# Minibinder mutations against a gammaproteobacterial HEPN domain protein

Target, a HEPN domain-containing protein from Gammaproteobacteria: MSSHSKLDAIGRNQSAYMLETASDYLRAAKVIWLQPNLQSVAMVNAAIAIEIILKSFLSQPTNNMRKGTVGEQYEIKKKVHLFNDIAARIDRDIYDKLNFSRYCSFFEKNKALFVESRYPYEPSSRGSFNDEAIHVGIEIFNATMRWYKETGNEDPWVKAYPDVAGGPV

Starting minibinder, 81 residues: MSAIEKALAELAELQEKAKSDDEAELIKVGEEFKSFISRLLELLKSASGQFAADLKDIIQTAIKSYRQNGFKIDAIRKANQ

Backbone model:
Amino acid sequence: MSSHSKLDAIGRNQSAYMLETASDYLRAAKVIWLQPNLQSVAMVNAAIAIEIILKSFLSQPTNNMRKGTVGEQYEIKKKVHLFNDIAARIDRDIYDKLNFSRYCSFFEKNKALFVESRYPYEPSSRGSFNDEAIHVGIEIFNATMRWYKETGNEDPWVKAYPDVAGGPV
Amino acid sequence: MSAIEKALAELAELQEKAKSDDEAELIKVGEEFKSFISRLLELLKSASGQFAADLKDIIQTAIKSYRQNGFKIDAIRKANQ
Repeated sequence: MSSHSKLDAIGRNQSAYMLETASDYLRAAKVIWLQPNLQSVAMVNAAIAIEIILKSFLSQPTNNMRKGTVGEQYEIKKKVHLFNDIAARIDRDIYDKLNFSRYCSFFEKNKALFVESRYPYEPSSRGSFNDEAIHVGIEIFNATMRWYKETGNEDPWVKAYPDVAGGPV
Repeated sequence: MSAIEKALAELAELQEKAKSDDEAELIKVGEEFKSFISRLLELLKSASGQFAADLKDIIQTAIKSYRQNGFKIDAIRKANQ
């Protein structure tokens, strides 16, 4: 099997549940961002979404008893949380196919966005935010969703997107 | 019977089947949800107006039921470990 066919098989067979979950956080971040004095809360949601999307490339189905069912669960075997560390662990062929290299500076600069946003009273917290993380989150979500669709992924949420509850990201 | 009424009846039938406590039955129901959703998505391609809106609502509900069915399978398997 060529490496191109191998990548198509991966995209085709992956459950979109992690992406579905990330879409909820992205939609929340967009709505919250528009509200006065809630920018850090919006960033927490954007950071969670980005982490989930990046980790989706590191996830594996939990034990073989659940593989291939509608209830298939995914686990991340490596405990990483920094965007740049997660991105570095993604298969390079997938990373290049989805053009994630364009976000390398973002992943490095904002690697700890969750920690820097969640507790505004802490010294490590940011004093101000812009909406770059929301845009990057949407872009990597769209690239990943496009890849799932192009590979013929049969998950009904993938097939239905953007005609899903809550709409597109 | 209209296409929407038929779709609602089929959705209700699948939701009733999903009340089973039998893992093998729930796996079959999951496949039936996927087939049902695919057929409605195909119908949605040529739909407009209120008909399209009603189809989208049914599709969205069916996807939710499909996911809930999957979580039930997980719970049964976990209980049997």

The site combines helical target residues, including Tyr17, Glu20, Pro156, Trp157 and Lys159, with loops carrying Arg66, Asp155 and Asp163. Binder helix 2 lies against Pro156 and Lys159, while helix 3 runs from Asp163 past Trp157 and Tyr17 to Arg66.

All structures and outcomes come from evaluating computer models of the interface, and none is measured. Each trial modifies the baseline, the best design so far, and is compared with it.

## Trial 1: R67Q/D74K/Q81N

In the R67Q/D74K/Q81N variant, predicted recognition of the target is poorer than in the baseline. Binder Arg67, on helix 3, packs against target Tyr17 and forms salt bridges with Glu20 and Asp155, which neutral glutamine cannot reproduce. D74K reverses a charge beside target Arg66, while Q81N alters a tail with no steady contact. The variant has no reliable placement, leaving the cause uncertain.

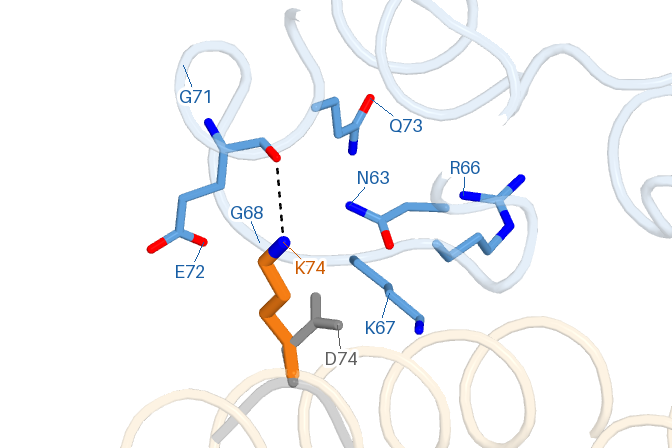
D74K near target Arg66, Lys67 and Gly71, with the old side chain gray, the new one orange and target residues blue. Throughout, dashed lines are the polar contacts of just the one model drawn; a bond that most other predictions lack is treated as absent in the text.

## Trial 2: D74N/R77Q

Think of D74N/R77Q as roughly neutral for predicted binding. Both helix 3 positions lose their charge and the binder shifts. Position 74 trades target Arg66 and Gly71 for a hydrogen bond to Thr69, and position 77 moves from target Arg66 to Lys67. The new contacts apparently just replace the old, and the baseline stays.

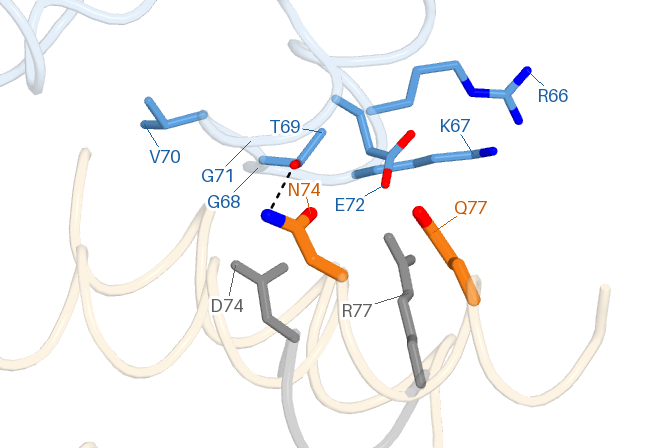
D74N/R77Q beside target Arg66, Lys67 and Thr69.

## Trial 3: F71M/D74R

Against the baseline, F71M/D74R likely ties on computed binding and is not kept. Binder Met71 packs on target Tyr17 as phenylalanine does, suggesting that a ring is optional here. Binder Arg74 leaves target Arg66, hydrogen-bonds to the Gly71 backbone and touches Glu72, so a positive charge can fit at this position.

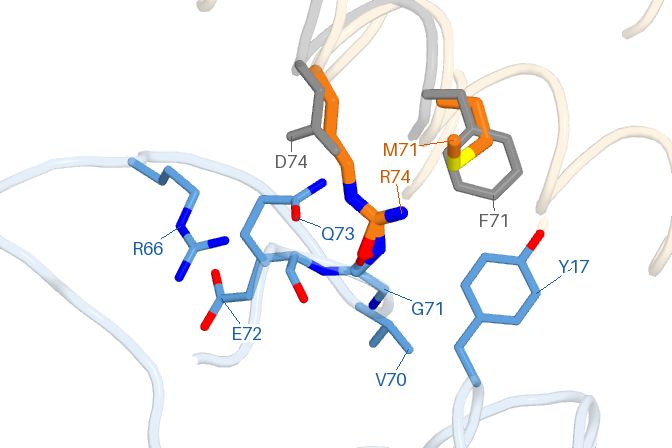
F71M/D74R with target Tyr17, Gly71 and Glu72.

## Trial 4: I37H/R67M/I73F

I37H/R67M/I73F: a much worse binder by prediction. Polar histidine replaces the helix 2 isoleucine resting on target Pro156, and methionine removes the charge that pairs binder position 67 with target Glu20 and Asp155. I73F enlarges a residue that only grazes target Thr69. No dependable complex emerges, and the three effects cannot be separated.

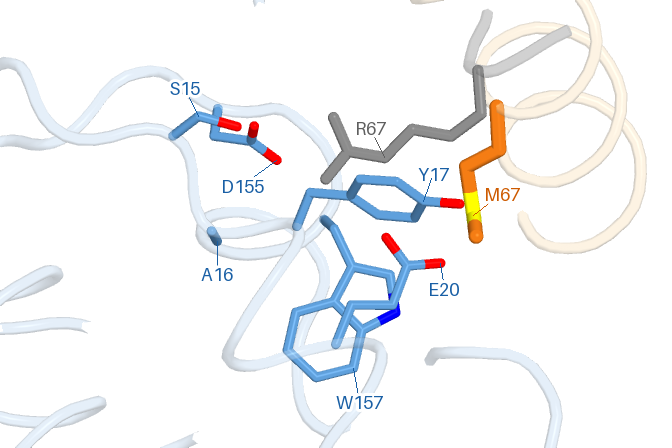
R67M overlaid on the baseline pose, near target Tyr17, Glu20 and Asp155.

## Trial 5: Q60N/R67Y

The Q60N/R67Y mutations greatly boost predicted affinity for the target. Binder Tyr67 gives up arginine's salt bridges but packs on target Tyr17 and Asp155, hydrogen-bonding to Asp155 and the Tyr17 backbone. A rigid ring with a polar tip plausibly suits this partly aromatic, partly acidic pocket. On the same helix, the shorter Asn60 moves from target Ala165 to Val164 and bonds to its backbone.

As the binder shifts, its Lys64 pairs with target Glu20, its Ile59 meets Val164 and its Asp74 meets Thr69, while its Leu44 loses its packing on Asp163. The two mutations share the credit and form the new baseline.

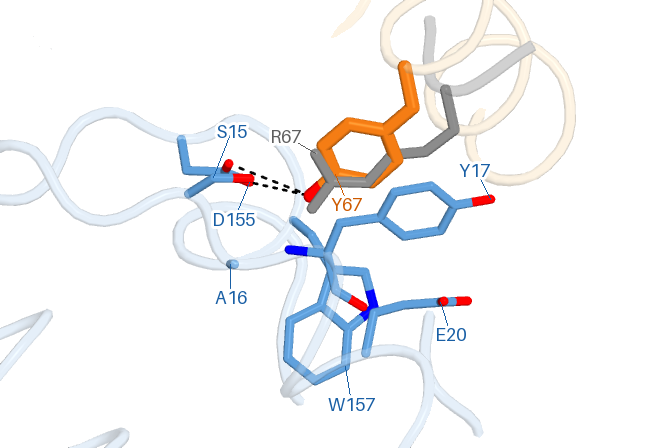
R67Y among target Tyr17, Glu20, Asp155 and Trp157.

## Trial 6: Y66F/Y67N

In the Y66F/Y67N variant, modelled recognition is far poorer than in the baseline. Binder position 66 keeps the ring that lies on target Pro156, losing only a hydroxyl. Asn67 is the larger change, probably too short to bridge target Tyr17 and Asp155. That remains an inference, since the variant cannot be placed with confidence.

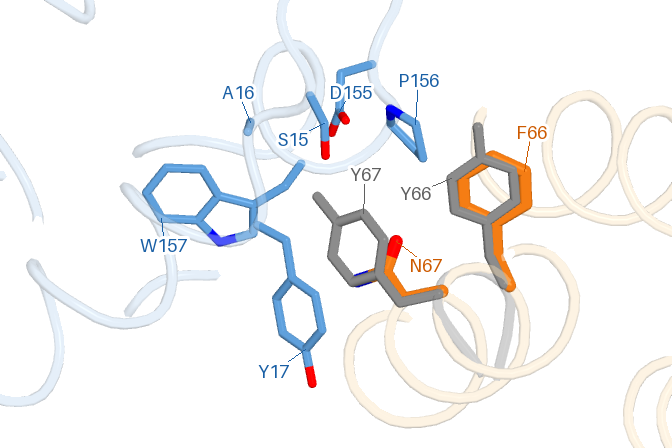
Y66F/Y67N overlaid on the baseline pose, near target Tyr17, Asp155 and Pro156.

## Trial 7: Y67M/K78H

Think of Y67M/K78H as a major downgrade to predicted binding. Binder Met67 packs on target Tyr17 and Arg66 but loses both of tyrosine's hydrogen bonds, while position 78 loses only a glancing contact with target Thr69. The binder shifts, breaking its Lys64 salt bridge to target Glu20 and its contacts with Thr69 and Val70. Hydrophobic packing alone seems insufficient at position 67.

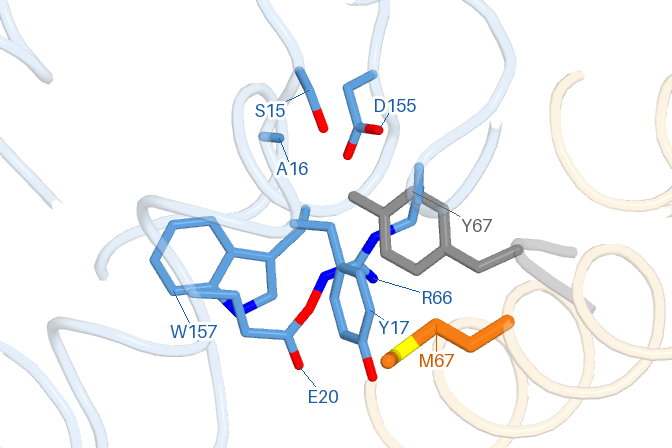
Y67M with target Tyr17, Arg66 and Asp155.

## Trial 8: L44Y/Y67N/G70V

Against the baseline, L44Y/Y67N/G70V likely loses heavily on computed binding. Asparagine again replaces the binder ring facing target Tyr17 and Asp155. The other mutations add bulk at binder Leu44, which skims target Asp163 and Val164, and at Gly70, which has no steady contact. Without a trustworthy model of the complex, crowding cannot be distinguished from the loss of tyrosine.

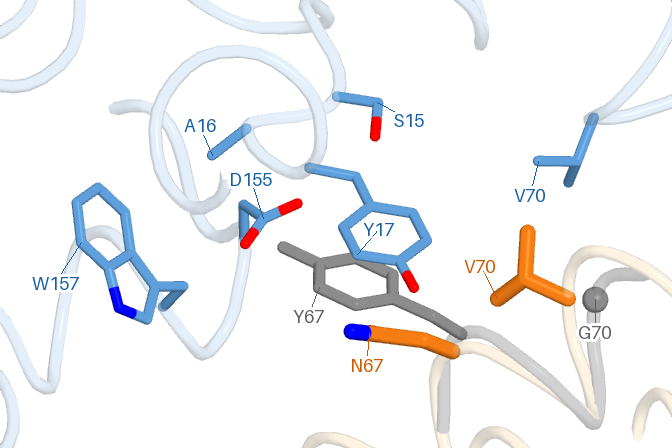
Y67N/G70V overlaid on the baseline pose, near target Tyr17, Val70 and Asp155.

## Trial 9: L8I/F71L/R77Q

L8I/F71L/R77Q: a better predicted binder. Binder Leu71 keeps target Tyr17 but drops phenylalanine's contacts with Val70 and Tyr74. Binder Gln77 leaves target Thr69 and only brushes Lys67, and position 8, on helix 1, stays clear of the interface.

The binder resettles so that its Tyr67 also packs on target Glu20 and Trp157, and its Gln68 hydrogen-bonds to Tyr17. Binder Asp74 leaves target Thr69 for Lys67 and Gly68. Smaller side chains may let helix 3 seat better, though no mutation is isolated. All three enter the baseline.

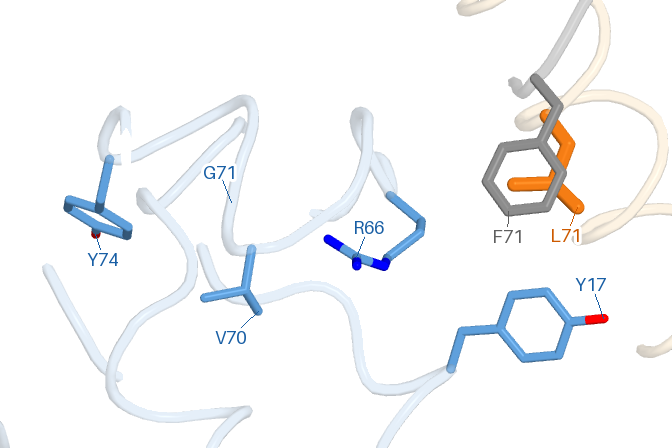
F71L with target Tyr17, Val70 and Tyr74.

## Trial 10: K34I/K56V/K78E

The K34I/K56V/K78E mutations severely compromise predicted affinity. Binder Lys34 packs on target Pro156, Lys56 lightly touches Asp163 and Val164, and Lys78 forms a salt bridge with Glu72. Glutamate would turn that last attraction into repulsion, and the two branched replacements are less suited to helices. These reasons are tentative because the variant finds no convincing position.

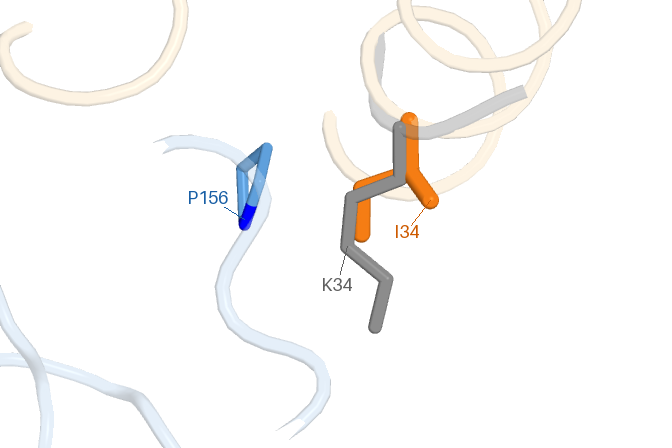
K34I overlaid on the baseline pose, beside target Pro156.

## Trial 11: I63Q/Q68I

In the I63Q/Q68I variant, predicted recognition falls far below the baseline. Binder Ile63 covers nonpolar target Pro156 and Trp157, while binder Gln68 hydrogen-bonds to target Tyr17. The swap puts an amide on the nonpolar patch and a hydrocarbon at the hydrogen-bonding site. Either mismatch could explain why no reliable complex is modelled.

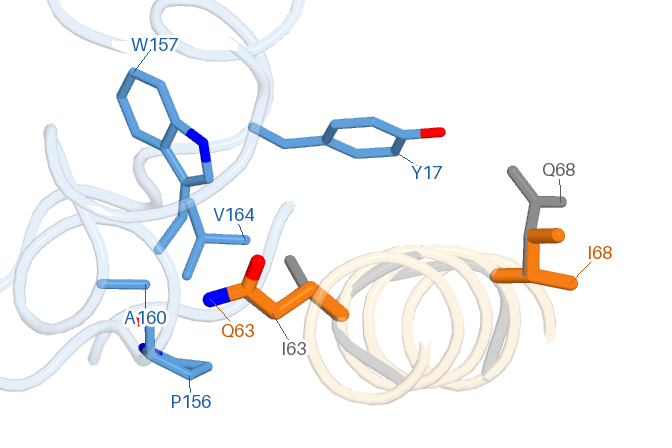
I63Q/Q68I overlaid on the baseline pose, near target Tyr17, Pro156 and Trp157.

## Trial 12: Y67R/Q77R

Think of Y67R/Q77R, which restores two starting residues, as a large downgrade to modelled binding. Binder Arg67 regains its salt bridges with target Glu20 and Asp155 but lacks tyrosine's Trp157 packing and Tyr17 backbone bond. Binder Arg77 merely grazes the target loop around Arg66. The binder shifts, and its Gln68 and Asp74 lose their hydrogen bonds. Charge pairing appears a poor substitute for the ring's fit.

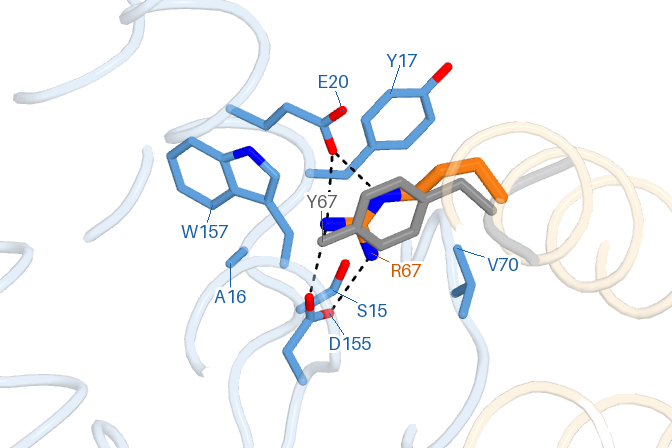
Y67R with target Tyr17, Glu20, Asp155 and Trp157.

## Trial 13: K34Q/I59F/I63H

Against the baseline, K34Q/I59F/I63H likely loses by a wide margin on computed binding. All three binder positions pack on nonpolar target residues: 34 on Pro156, 59 on Val164, and 63 on Pro156 and Trp157. The variant's placement is unresolved. A polar residue at 63 again accompanies a loss, although the lost lysine or bulkier Phe59 could also be responsible.

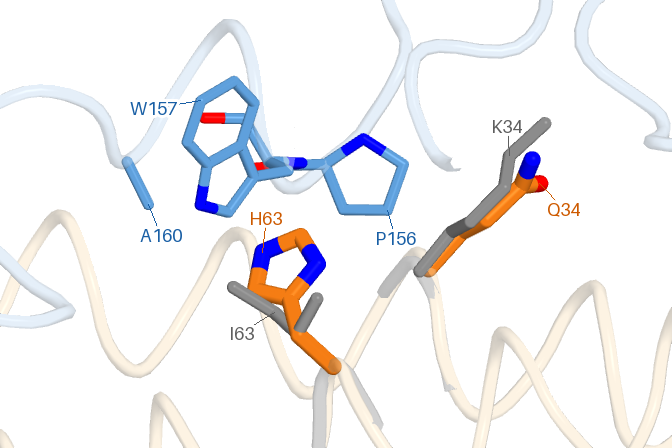
K34Q/I63H overlaid on the baseline pose, near target Pro156 and Trp157.

## Trial 14: S38N/D74K

S38N/D74K: a worse binder in the models. On helix 2, Ser38 hydrogen-bonds to target Lys159, which the larger asparagine only skims. Binder Asp74 packs on target Lys67 and bonds to the Gly68 backbone, whereas Lys74 makes no lasting contact in the shifted complex. Both lost bonds may matter, and arginine's earlier tie at 74 argues against blaming charge alone.

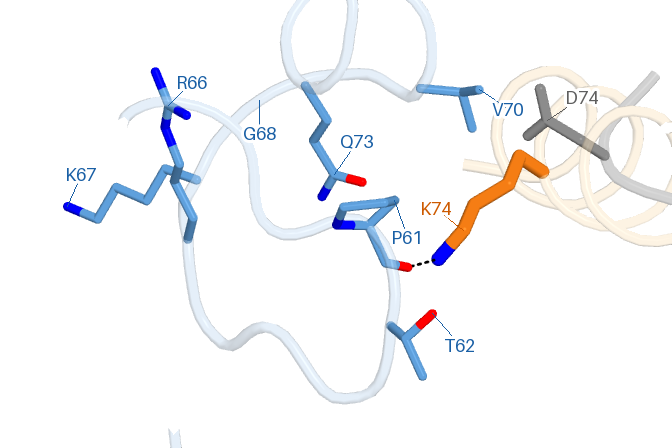
D74K near target Arg66, Lys67 and Gly68.

## Trial 15: K34Y/Y67R

The K34Y/Y67R mutations sharply compromise expected affinity. A bulky ring replaces the binder lysine on target Pro156, and arginine again displaces the tyrosine nestled among target Tyr17, Asp155 and Trp157. No credible arrangement results. The loss agrees with the earlier return to arginine, so it says little about Tyr34 itself.

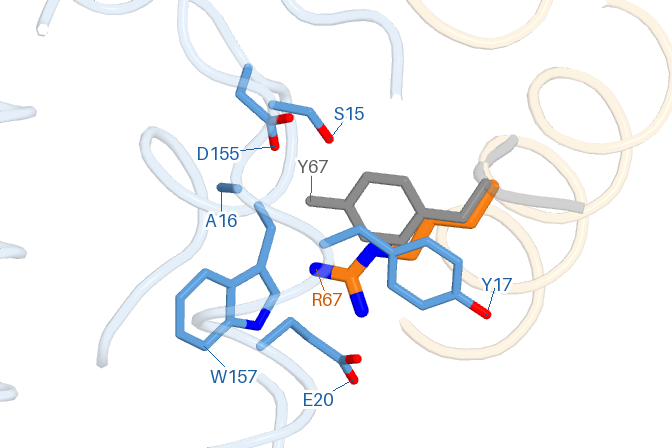
Y67R overlaid on the baseline pose, near target Tyr17, Asp155 and Trp157.

## Trial 16: D74A/K78M

In the D74A/K78M variant, predicted recognition is poorer than in the baseline. Binder Ala74 loses aspartate's hold on target Lys67 and Gly68, and Met78 cannot keep the salt bridge to target Glu72. The binder shifts and neither residue stays in contact, suggesting that this end of helix 3 benefits from polar side chains.

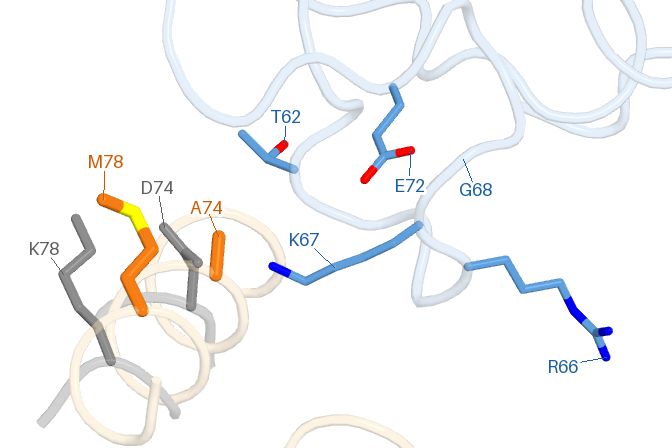
D74A/K78M near target Lys67, Gly68 and Glu72.

## The best design and what the target wants

The best design comes from trial 9 and carries L8I/Q60N/R67Y/F71L/R77Q. It is predicted to bind far better than the start, with a confidently modelled interface.

Final sequence: MSAIEKAIAELAELQEKAKSDDEAELIKVGEEFKSFISRLLELLKSASGQFAADLKDIINTAIKSYYQNGLKIDAIQKANQ

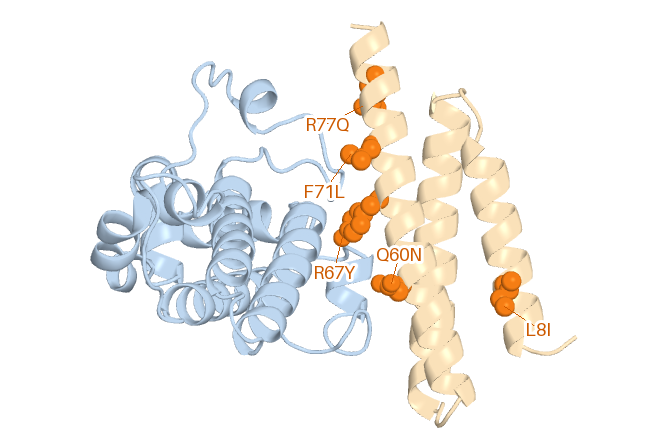
The final complex, with the target pale blue, the binder pale orange and side chains that differ from the start as orange spheres.

The predictions favor tyrosine at binder position 67, combining ring packing with hydrogen bonds among target Tyr17, Glu20, Asp155 and Trp157. Around it, they favor binder Lys64 paired with target Glu20, and Gln68 and a modest hydrophobe such as Leu71 against target Tyr17.

The patch at target Pro156 and Trp157 appears to want nonpolar cover, supplied by binder Ile37, Ile63, Tyr66 and the stem of Lys34. Nearby, binder Leu41 and Ser38 hold target Lys159, while Ile59 and Asn60 meet target Val164. The target loop favors polar partners: binder Asp74 for the Gly68 backbone and Lys78 for Glu72.

The predictions disfavor replacing Tyr67 with arginine, methionine or asparagine, making position 63 polar, and stripping the polar contacts at 38, 74 and 78. Every trial combines mutations, so these preferences are inferred, with the strongest support at position 67.